The target is the small ribosomal subunit protein bS16 from Actinomycetota, or possibly one domain of it. The site spans a helix, several strands and their adjoining loops, and the binder is a 120-residue nanobody.

Target sequence: MAVRLRLTRVGKKKQPTYRIVAADQRSPRDGRFIEIIGTYNPRAEPSAIKVNNTAAVKWLSQGAQPSERVRKLLELSGAWAAHTTGADAPEVFQVPEPEAAPEPTSEPVSAVASGSDA

Starting binder: QVQLVESGGALVQPGGSLRLSCAASGRSFSLVEVRWYRQAPGKEREWVAVIDLILDETLYEDSVKGRFTISRDDARNTVYLQMNSLKPEDTAVYYCAASIAVRGRGYYYWGQGTQVTVSS

Predicted complex (target, then binder):
Amino acid sequence: MAVRLRLTRVGKKKQPTYRIVAADQRSPRDGRFIEIIGTYNPRAEPSAIKVNNTAAVKWLSQGAQPSERVRKLLELSGAWAAHTTGADAPEVFQVPEPEAAPEPTSEPVSAVASGSDA
Amino acid sequence: QVQLVESGGALVQPGGSLRLSCAASGRSFSLVEVRWYRQAPGKEREWVAVIDLILDETLYEDSVKGRFTISRDDARNTVYLQMNSLKPEDTAVYYCAASIAVRGRGYYYWGQGTQVTVSS
């Protein structure tokens, strides 16, 4: 059985989200899949990206062929390096835990009116 | 460490155009996604445009669709925001923010902003 790692679009027509899936090579692009190994939601704030590196490396070790876009994503997540060189990778790659968004207060809006310079 | 530096902000007349740049620099990193935000004085920061550097897909806030275009130059680790048909309501400090990958870990960084002023 030949397996491919594909990126598929899902979600509502105005709010696309994406899945990374393992699917039989013969399956239609939008058809059945074996396993979801990641997600990407560009409408999240910040964007939410998640890759199950453990699952990705498993499929790669079994000869699964990633699409060009999935290959790039696995390079970013660390799964590709883990597969090819044995480098360390986290079990799950994820867009970072929410850090406090930078407040626009690092410089006062009324810097001209700042009397401290007086 | 990764730094983002915006540039290209200026004073322009209504109907004019500007191109903003978001240059990323640092060691051993990859850009995953870049967003442009803007914040007018006394208002909340709002999302403007996104480019997904993996999928080569773009998304725009409704008020800028058809006027703004986000693009990239991978060789320079730079993302651009082309702003056409500028209106006074586009006046704001524009920030880029980026999702960055370093050795399988994801990080989110902000630039310091560049001022765009559209005045009649």
């Amino acid at each position: 059985m030949a397996v491919r790692l594909r990126l598929t679009r899902v979600g509502k027509k105005k709010q696309p989200t994406y899945r990374i899936v393992a699917a039989d090579q013969r399956s239609p692009r939008d058809g059945r899949f074996i396993e979801i190994i990641g997600t990407y939601n560009p409408r999240a704030e910040p964007s939410a990206i998640k890759v199950n590196n453990t699952a990705a490396v498993k499929w790669l070790s079994q000869g699964a062929q990633p699409s060009e876009r999935v290959r790039k994503l696995l390079e970013l997540s660390g799964a590709w390096a883990a597969h090819t060189t044995g480098a360390d990778a986290p079990e799950v790659f994820q867009v970072p835990e929410p850090e406090a968004a930078p407040e626009p207060t690092s410089e006062p809006v009324s810097a001209v009116a700042s009397g401290s310079d007086a | 460490q990764v730094q983002l530096v915006e540039s290209g902000g200026a004073l322009v007349q209504p109907g004019g155009s500007l191109r903003l740049s978001c240059a990323a620099s640092g060691r051993s990193f990859s850009l995953v996604e870049v967003r442009w935000y803007r914040q007018a004085p006394g208002k909340e920061r709002e999302w403007v445009a996104v480019i997904d550097l993996i999928l080569d897909e773009t998304l725009y806030e409704d008020s800028v669709k058809g006027r703004f275009t986000i693009s990239r130059d991978d060789a320079r680790n730079t993302v651009y925001l082309q702003m056409n048909s500028l209106k006074p309501e586009d006046t704001a400090v524009y920030y880029c923010a980026a999702s960055i990958a370093v050795r399988g870990r994801g990080y989110y960084y902000w630039g310091q902003g560049t001022q765009v002023t559209v005045s009649s």

Numbering runs sequentially along each chain and follows no antibody scheme. At the start, binder Glu33 and Arg35 in CDR1, with framework Tyr37, hydrogen-bond to the target loop from Pro42 to Ser47. CDR2 lies against target Tyr18, Tyr40 and the helix carrying Arg69, Leu73 and Leu76, while CDR3 reaches target Pro46, Leu76 and Phe93.

All structures and effects on binding are computed, and none comes from an experiment. Each mutant is made from the best binder so far, the incumbent, and compared with it.

## Arg35→His + Gly106→Val

Binder Arg35 hydrogen-bonds to target Ser47 and the backbone of Pro42 and Ala44, and forms a salt bridge with Glu45. Gly106 in CDR3 grazes target Phe93, Gln94 and Pro96. The mutant scores below the incumbent and cannot be placed reliably on the target. Histidine is probably too short to reproduce the arginine network, although either change could be responsible.

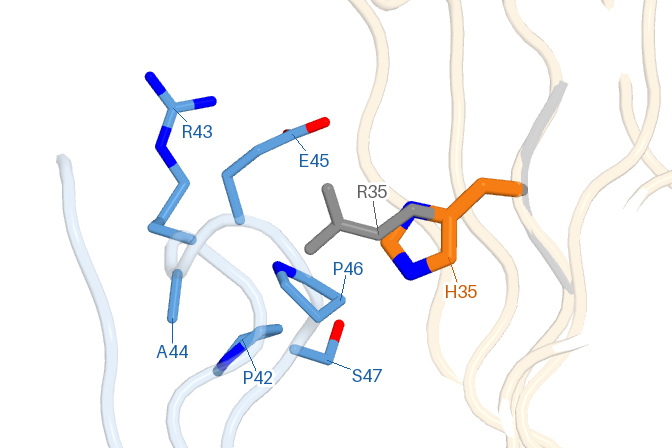
Arg35→His is laid onto the earlier design's pose, with the old side chain gray, the new one orange and target Pro42 to Ser47 blue. The close-ups each come from a single predicted structure, whose polar contacts are dashed; a bond that most other predictions lack is treated as absent in the text.

## Gly106→Pro

This change affects only the glycine that skims target Phe93, Gln94 and Pro96. It is predicted to impair binding, and no dependable pose emerges. Proline restricts the backbone and lacks an amide hydrogen, so it may exclude a loop shape that glycine allows.

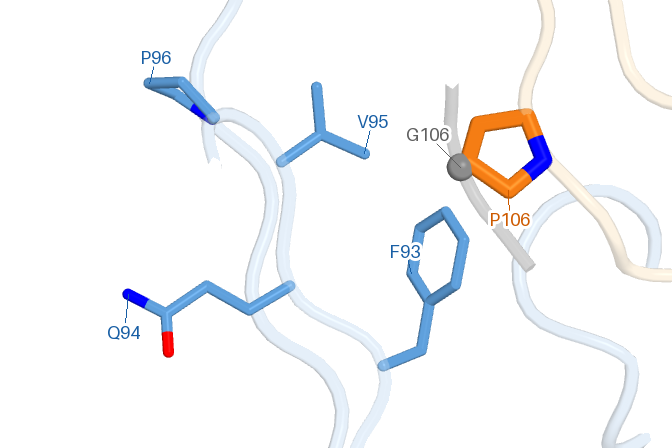
Gly106→Pro is shown with target Phe93, Gln94, Val95 and Pro96.

## Leu53→Trp

Leu53 in CDR2 has no persistent contact with the target. The mutant is superior by the score and becomes the incumbent. Trp53 only brushes target Lys72, while binder Tyr37 loses its hold on target Glu45 and binder Asp52 its hydrogen bond to target Tyr40. These contacts do not explain the gain.

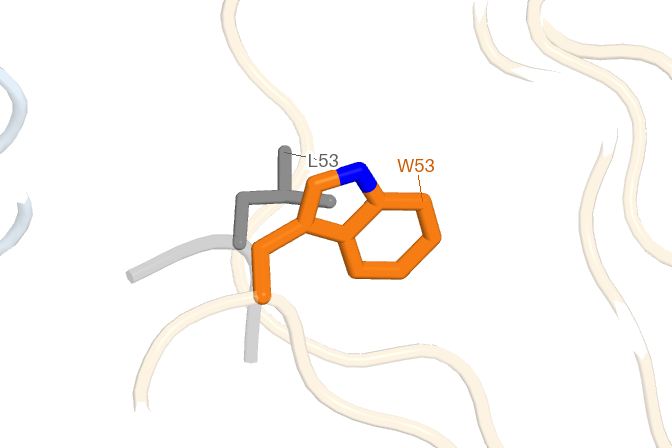
Leu53→Trp is shown with no target residue near enough to draw.

## Ile54→Arg + Ile100→Leu

Ile54 in CDR2 rests against target Tyr40 and Leu73, and Ile100 in CDR3 just reaches target Val95. The pair scores far below the incumbent, and its placement is uncertain. Putting a charge against a hydrophobic patch is a plausible cause, but the two changes are not separated.

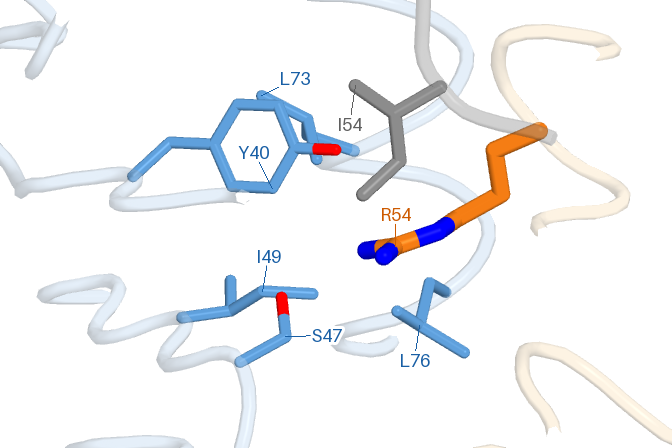
Ile54→Arg appears among target Tyr40, Ser47, Ile49, Leu73 and Leu76.

## Ser30→Val

Ser30 in CDR1 makes marginal contact with target Leu76. Valine is inferior by the score and finds no lasting partner. A small polar residue may suit this edge of the interface better, though the contacts offer little evidence.

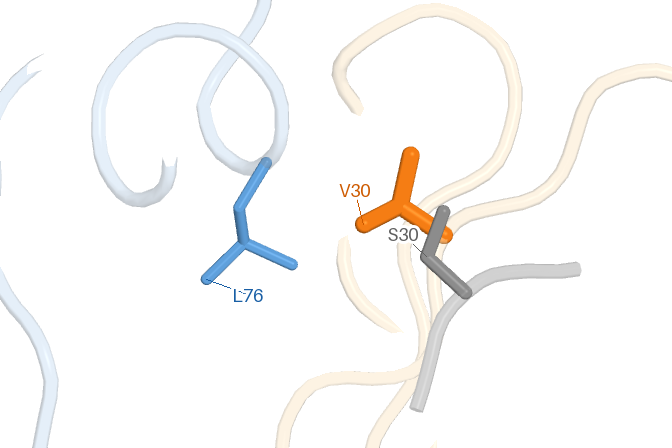
Ser30→Val is shown with target Leu76.

## Gly104→Asp + Tyr108→Lys

In CDR3, Gly104 lightly touches target Leu76, Ser77, Gly78, Pro90 and Phe93, and Tyr108 lies against target Pro46. Together the changes are predicted to impair binding.

Lys108 keeps the proline contact, but Asp104 grazes only Phe93. The binder shifts, gaining CDR2 hydrogen bonds to target Tyr40 and Arg69 while its Ala101 leaves target Phe93. Aspartate may fit poorly on this largely nonpolar surface, although its effect is not isolated.

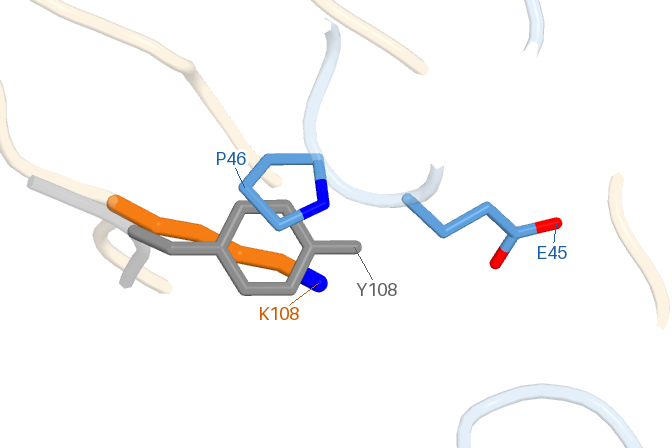
Tyr108→Lys is drawn beside target Glu45 and Pro46.

## Leu55→Arg + Val102→Ala

Leu55 in CDR2 sits against target Tyr18, Tyr40 and Arg69, whereas Val102 in CDR3 has no consistent partner. The mutant scores above the incumbent, and both changes are carried forward.

Arg55 retains the leucine's contacts, extends to target Pro42 and hydrogen-bonds to Tyr18, while Ala102 remains unengaged. In the shifted pose, binder Glu57 forms a salt bridge with target Arg69, binder Arg105 meets target Glu97, and binder Gly106 makes a backbone hydrogen bond with target Gln94. Arginine's long chain and flat, charged tip suit aromatic surfaces and may account for the gain, but the alanine could also contribute.

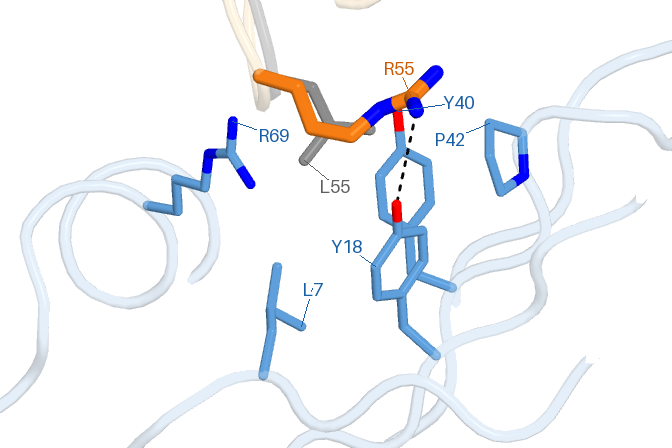
Leu55→Arg is shown with target Leu7, Tyr18, Tyr40, Pro42 and Arg69.

## Val32→Ile + Tyr107→Arg

Val32 in CDR1 contacts target Leu76, and Tyr107 in CDR3 skims target Val95. The combination is predicted to improve binding and becomes the incumbent.

Ile32 spans target Leu76 and Val95, and Arg107 forms a salt bridge with target Glu97. Binder Ile54 also gains contact with Leu76, although the backbone bond to target Gln94 disappears. Fuller hydrophobic packing and the new charge pair are both plausible contributors.

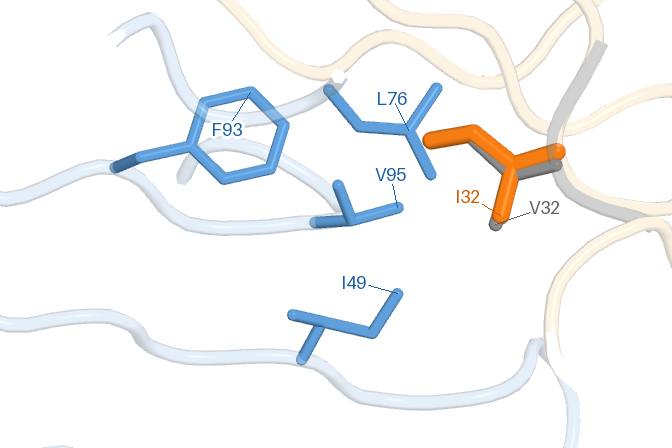
Val32→Ile appears with target Ile49, Leu76, Phe93 and Val95.

## Ser30→Thr + Asp56→Ala

Binder Ser30 brushes target Leu76, and Asp56 in CDR2 forms a salt bridge with target Lys72. By the score, this mutant is far inferior.

Thr30 settles against Leu76, but Ala56 has no stable contact. Salt bridges from binder Arg35 to target Glu45 and from binder Glu57 to target Arg69 also vanish, as does Ile32's contact with target Val95. The lost charge pairs probably outweigh any added packing.

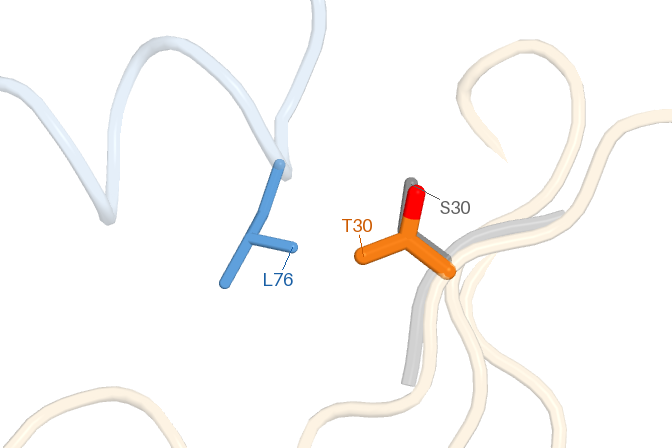
Ser30→Thr is drawn with target Leu76.

## Arg35→Lys + Ile54→Leu

Binder Arg35 holds target Glu45 and the backbone of Pro42 and Ala44, while binder Ile54 lies against target Tyr40, Leu73 and Leu76. Although chemically conservative, the changes score far below the incumbent.

Lys35 keeps the backbone bonds and adds one to target Ser47, but lacks the salt bridge. Leu54 trades target Leu76 for Leu7. As the binder moves, its Ile32 exchanges target Val95 for Phe93, its Glu33 engages target Tyr40, and its Arg55 leaves Tyr40 and Pro42. Exact side-chain shape seems to matter at one or both changed positions.

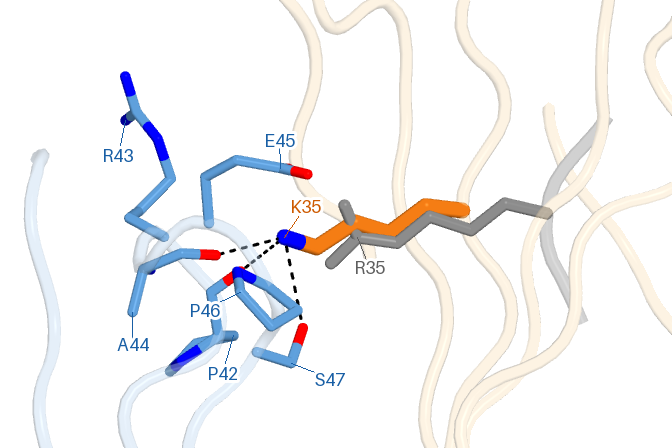
Arg35→Lys is shown beside target Pro42 to Ser47.

## Arg55→Leu + Ser99→Glu

Binder Arg55 covers target Tyr18, Tyr40, Pro42 and Arg69, and Ser99 in CDR3 grazes target Pro46 and Val95. The pair is predicted to impair binding severely.

Leu55 touches the same residues, and Glu99 hydrogen-bonds to target Ser47 and rests on Val95. The pose shifts, adding a bond from the binder's Trp53 backbone to target Lys72. However, binder Ile32, Tyr37 and Glu57 lose their respective links to target Val95, Glu45 and Arg69. The cost may lie in this wider rearrangement, which either change could drive.

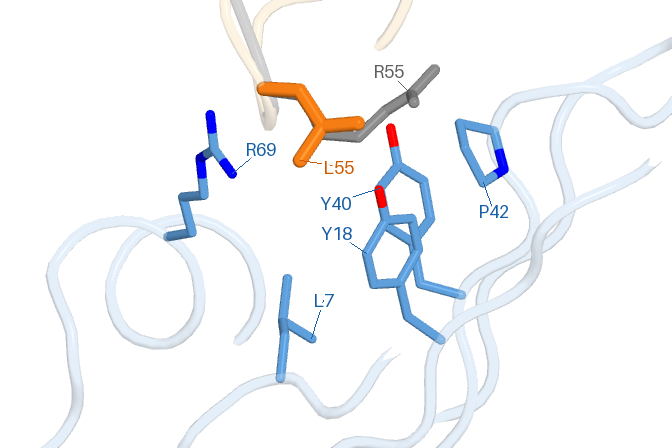
Arg55→Leu is shown near target Tyr18, Tyr40, Pro42 and Arg69, with the old binder laid onto the new pose.

## Tyr108→Arg

Binder Tyr108 leans on target Pro46. The mutant scores about level with the incumbent, which is retained. Arg108 preserves that contact, while binder Arg35 loses its hydrogen bond to target Pro42. An aromatic ring appears unnecessary for covering Pro46.

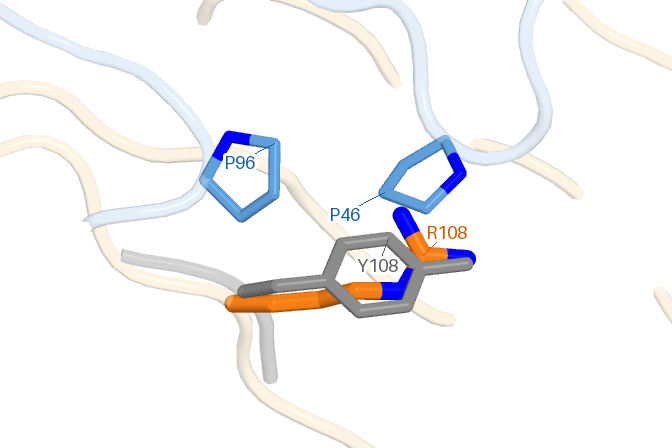
Tyr108→Arg appears with target Pro46 and Pro96.

## Arg55→Trp

Tryptophan replaces the arginine lying across target Tyr18, Tyr40, Pro42 and Arg69. The result is inferior by the score.

Trp55 contacts target Leu7, Tyr18 and Tyr40 and bonds to Arg69 through its own backbone, but misses Pro42. Among other adjustments, binder Glu57 loses its salt bridge, binder Ile54 leaves target Tyr40, and binder Ile32 moves from target Val95 to Phe93. This single change shows a preference for arginine over tryptophan, perhaps because the rigid ring disturbs neighboring contacts.

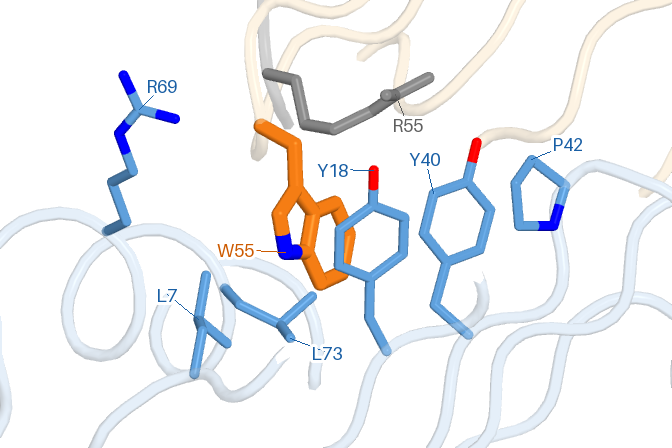
Arg55→Trp is drawn with target Leu7, Tyr18, Tyr40, Pro42, Arg69 and Leu73.

## Arg55→Asn + Arg105→Lys

Binder Arg55 again starts on the tyrosine patch, and Arg105 in CDR3 lies along target Glu97 in a salt bridge. This mutant scores below the incumbent.

In a shifted pose, Asn55 touches target Tyr18 and hydrogen-bonds to Arg69 but no longer reaches Tyr40 or Pro42. Lys105 stays against Glu97 without a salt bridge, and binder Glu57 and Arg107 lose theirs too. Shorter reach at either position is a likely explanation.

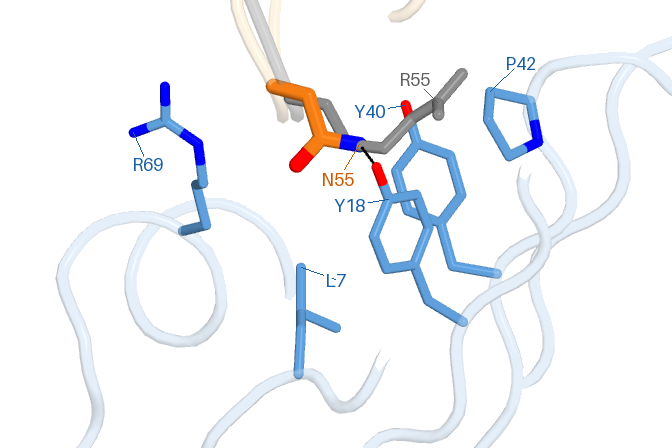
Arg55→Asn appears near target Tyr18, Tyr40, Pro42 and Arg69, with the old binder laid onto the new pose.

## Arg35→Tyr + Gly106→Ser

Binder Arg35 engages target Pro42, Ala44 and Glu45, and binder Gly106 now shares a backbone hydrogen bond with target Glu97. The changes are predicted to impair binding greatly, and no reliable pose results. Tyrosine cannot supply the salt bridge and serine may constrain CDR3, so either could be at fault.

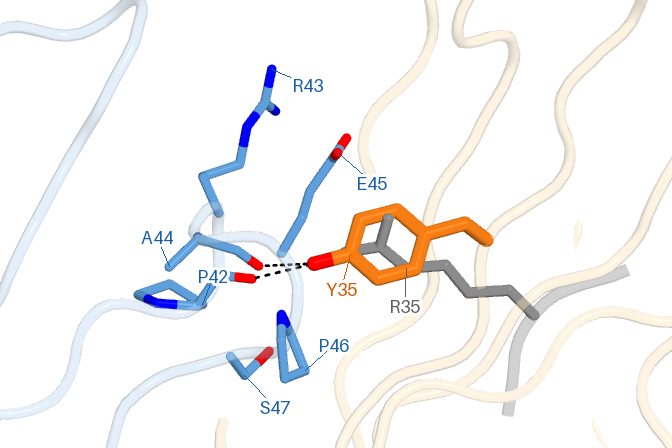
Arg35→Tyr is shown with target Pro42 to Ser47.

## Ser28→Thr + Glu33→Thr

In CDR1, Ser28 has no regular target contact, and Glu33 hydrogen-bonds to target Ser47. The mutant scores far below the incumbent.

Thr28 remains unengaged and Thr33 keeps the bond, but the binder moves. CDR2 gains hydrogen bonds to target Tyr40 and Lys72, while binder Arg35 loses its salt bridge and binder Ile54 and Ala101 leave target Leu76 and Phe93, respectively. Reaching Ser47 with a shorter side chain may pull the interface out of register, though that change is not tested alone.

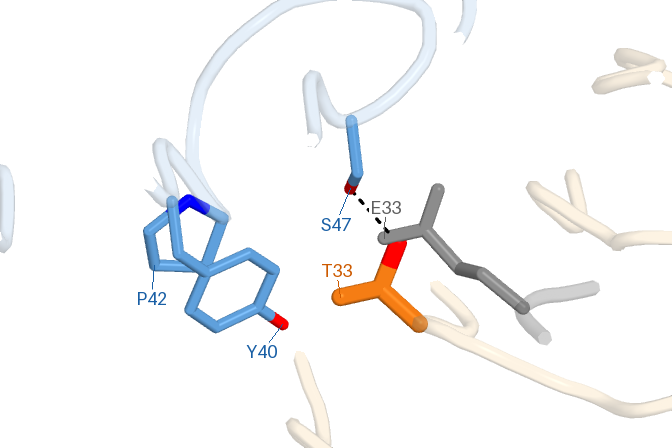
Glu33→Thr is drawn with target Tyr40, Pro42 and Ser47.

## Overall best design

The best design carries Val32→Ile + Leu53→Trp + Leu55→Arg + Val102→Ala + Tyr107→Arg. It scores far above the start, and its interface is predicted with moderate confidence.

Final binder: QVQLVESGGALVQPGGSLRLSCAASGRSFSLIEVRWYRQAPGKEREWVAVIDWIRDETLYEDSVKGRFTISRDDARNTVYLQMNSLKPEDTAVYYCAASIAARGRGRYYWGQGTQVTVSS

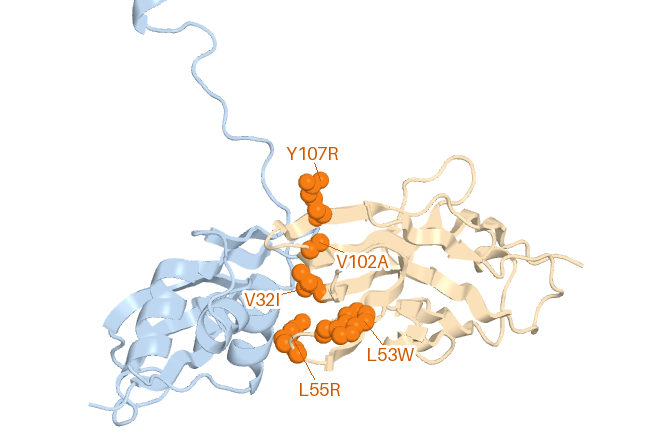
The final complex shows the target in pale blue and the binder in pale orange, with side chains that differ from the start as orange spheres.

The predictions favor a hydrophobic center bordered by complementary charges. Binder Ile32, Ile54 and Ala101 together cover target Tyr40, Leu73, Leu76, Phe93 and Val95. The target loop around Glu45 is best served by long polar side chains at binder Glu33 and Arg35, supported by Tyr37, and the target's tyrosine patch by arginine at binder position 55. Acidic binder residues 56 and 57 match target Lys72 and Arg69, while binder arginines 105 and 107 match target Glu97. Tryptophan is preferred to leucine at binder position 53 for no evident reason, and position 108 accepts tyrosine or arginine.

In the binder, the predictions disfavor valine at 30, tryptophan at 55 and proline in place of Gly106. Evidence from paired changes, which is less direct, also argues against replacing Arg35 or Ile54, shortening Glu33, removing the charge of Asp56, or adding acidic residues at 99 or 104. A new local contact is not expected to help binding if it costs the surrounding salt bridges and packing.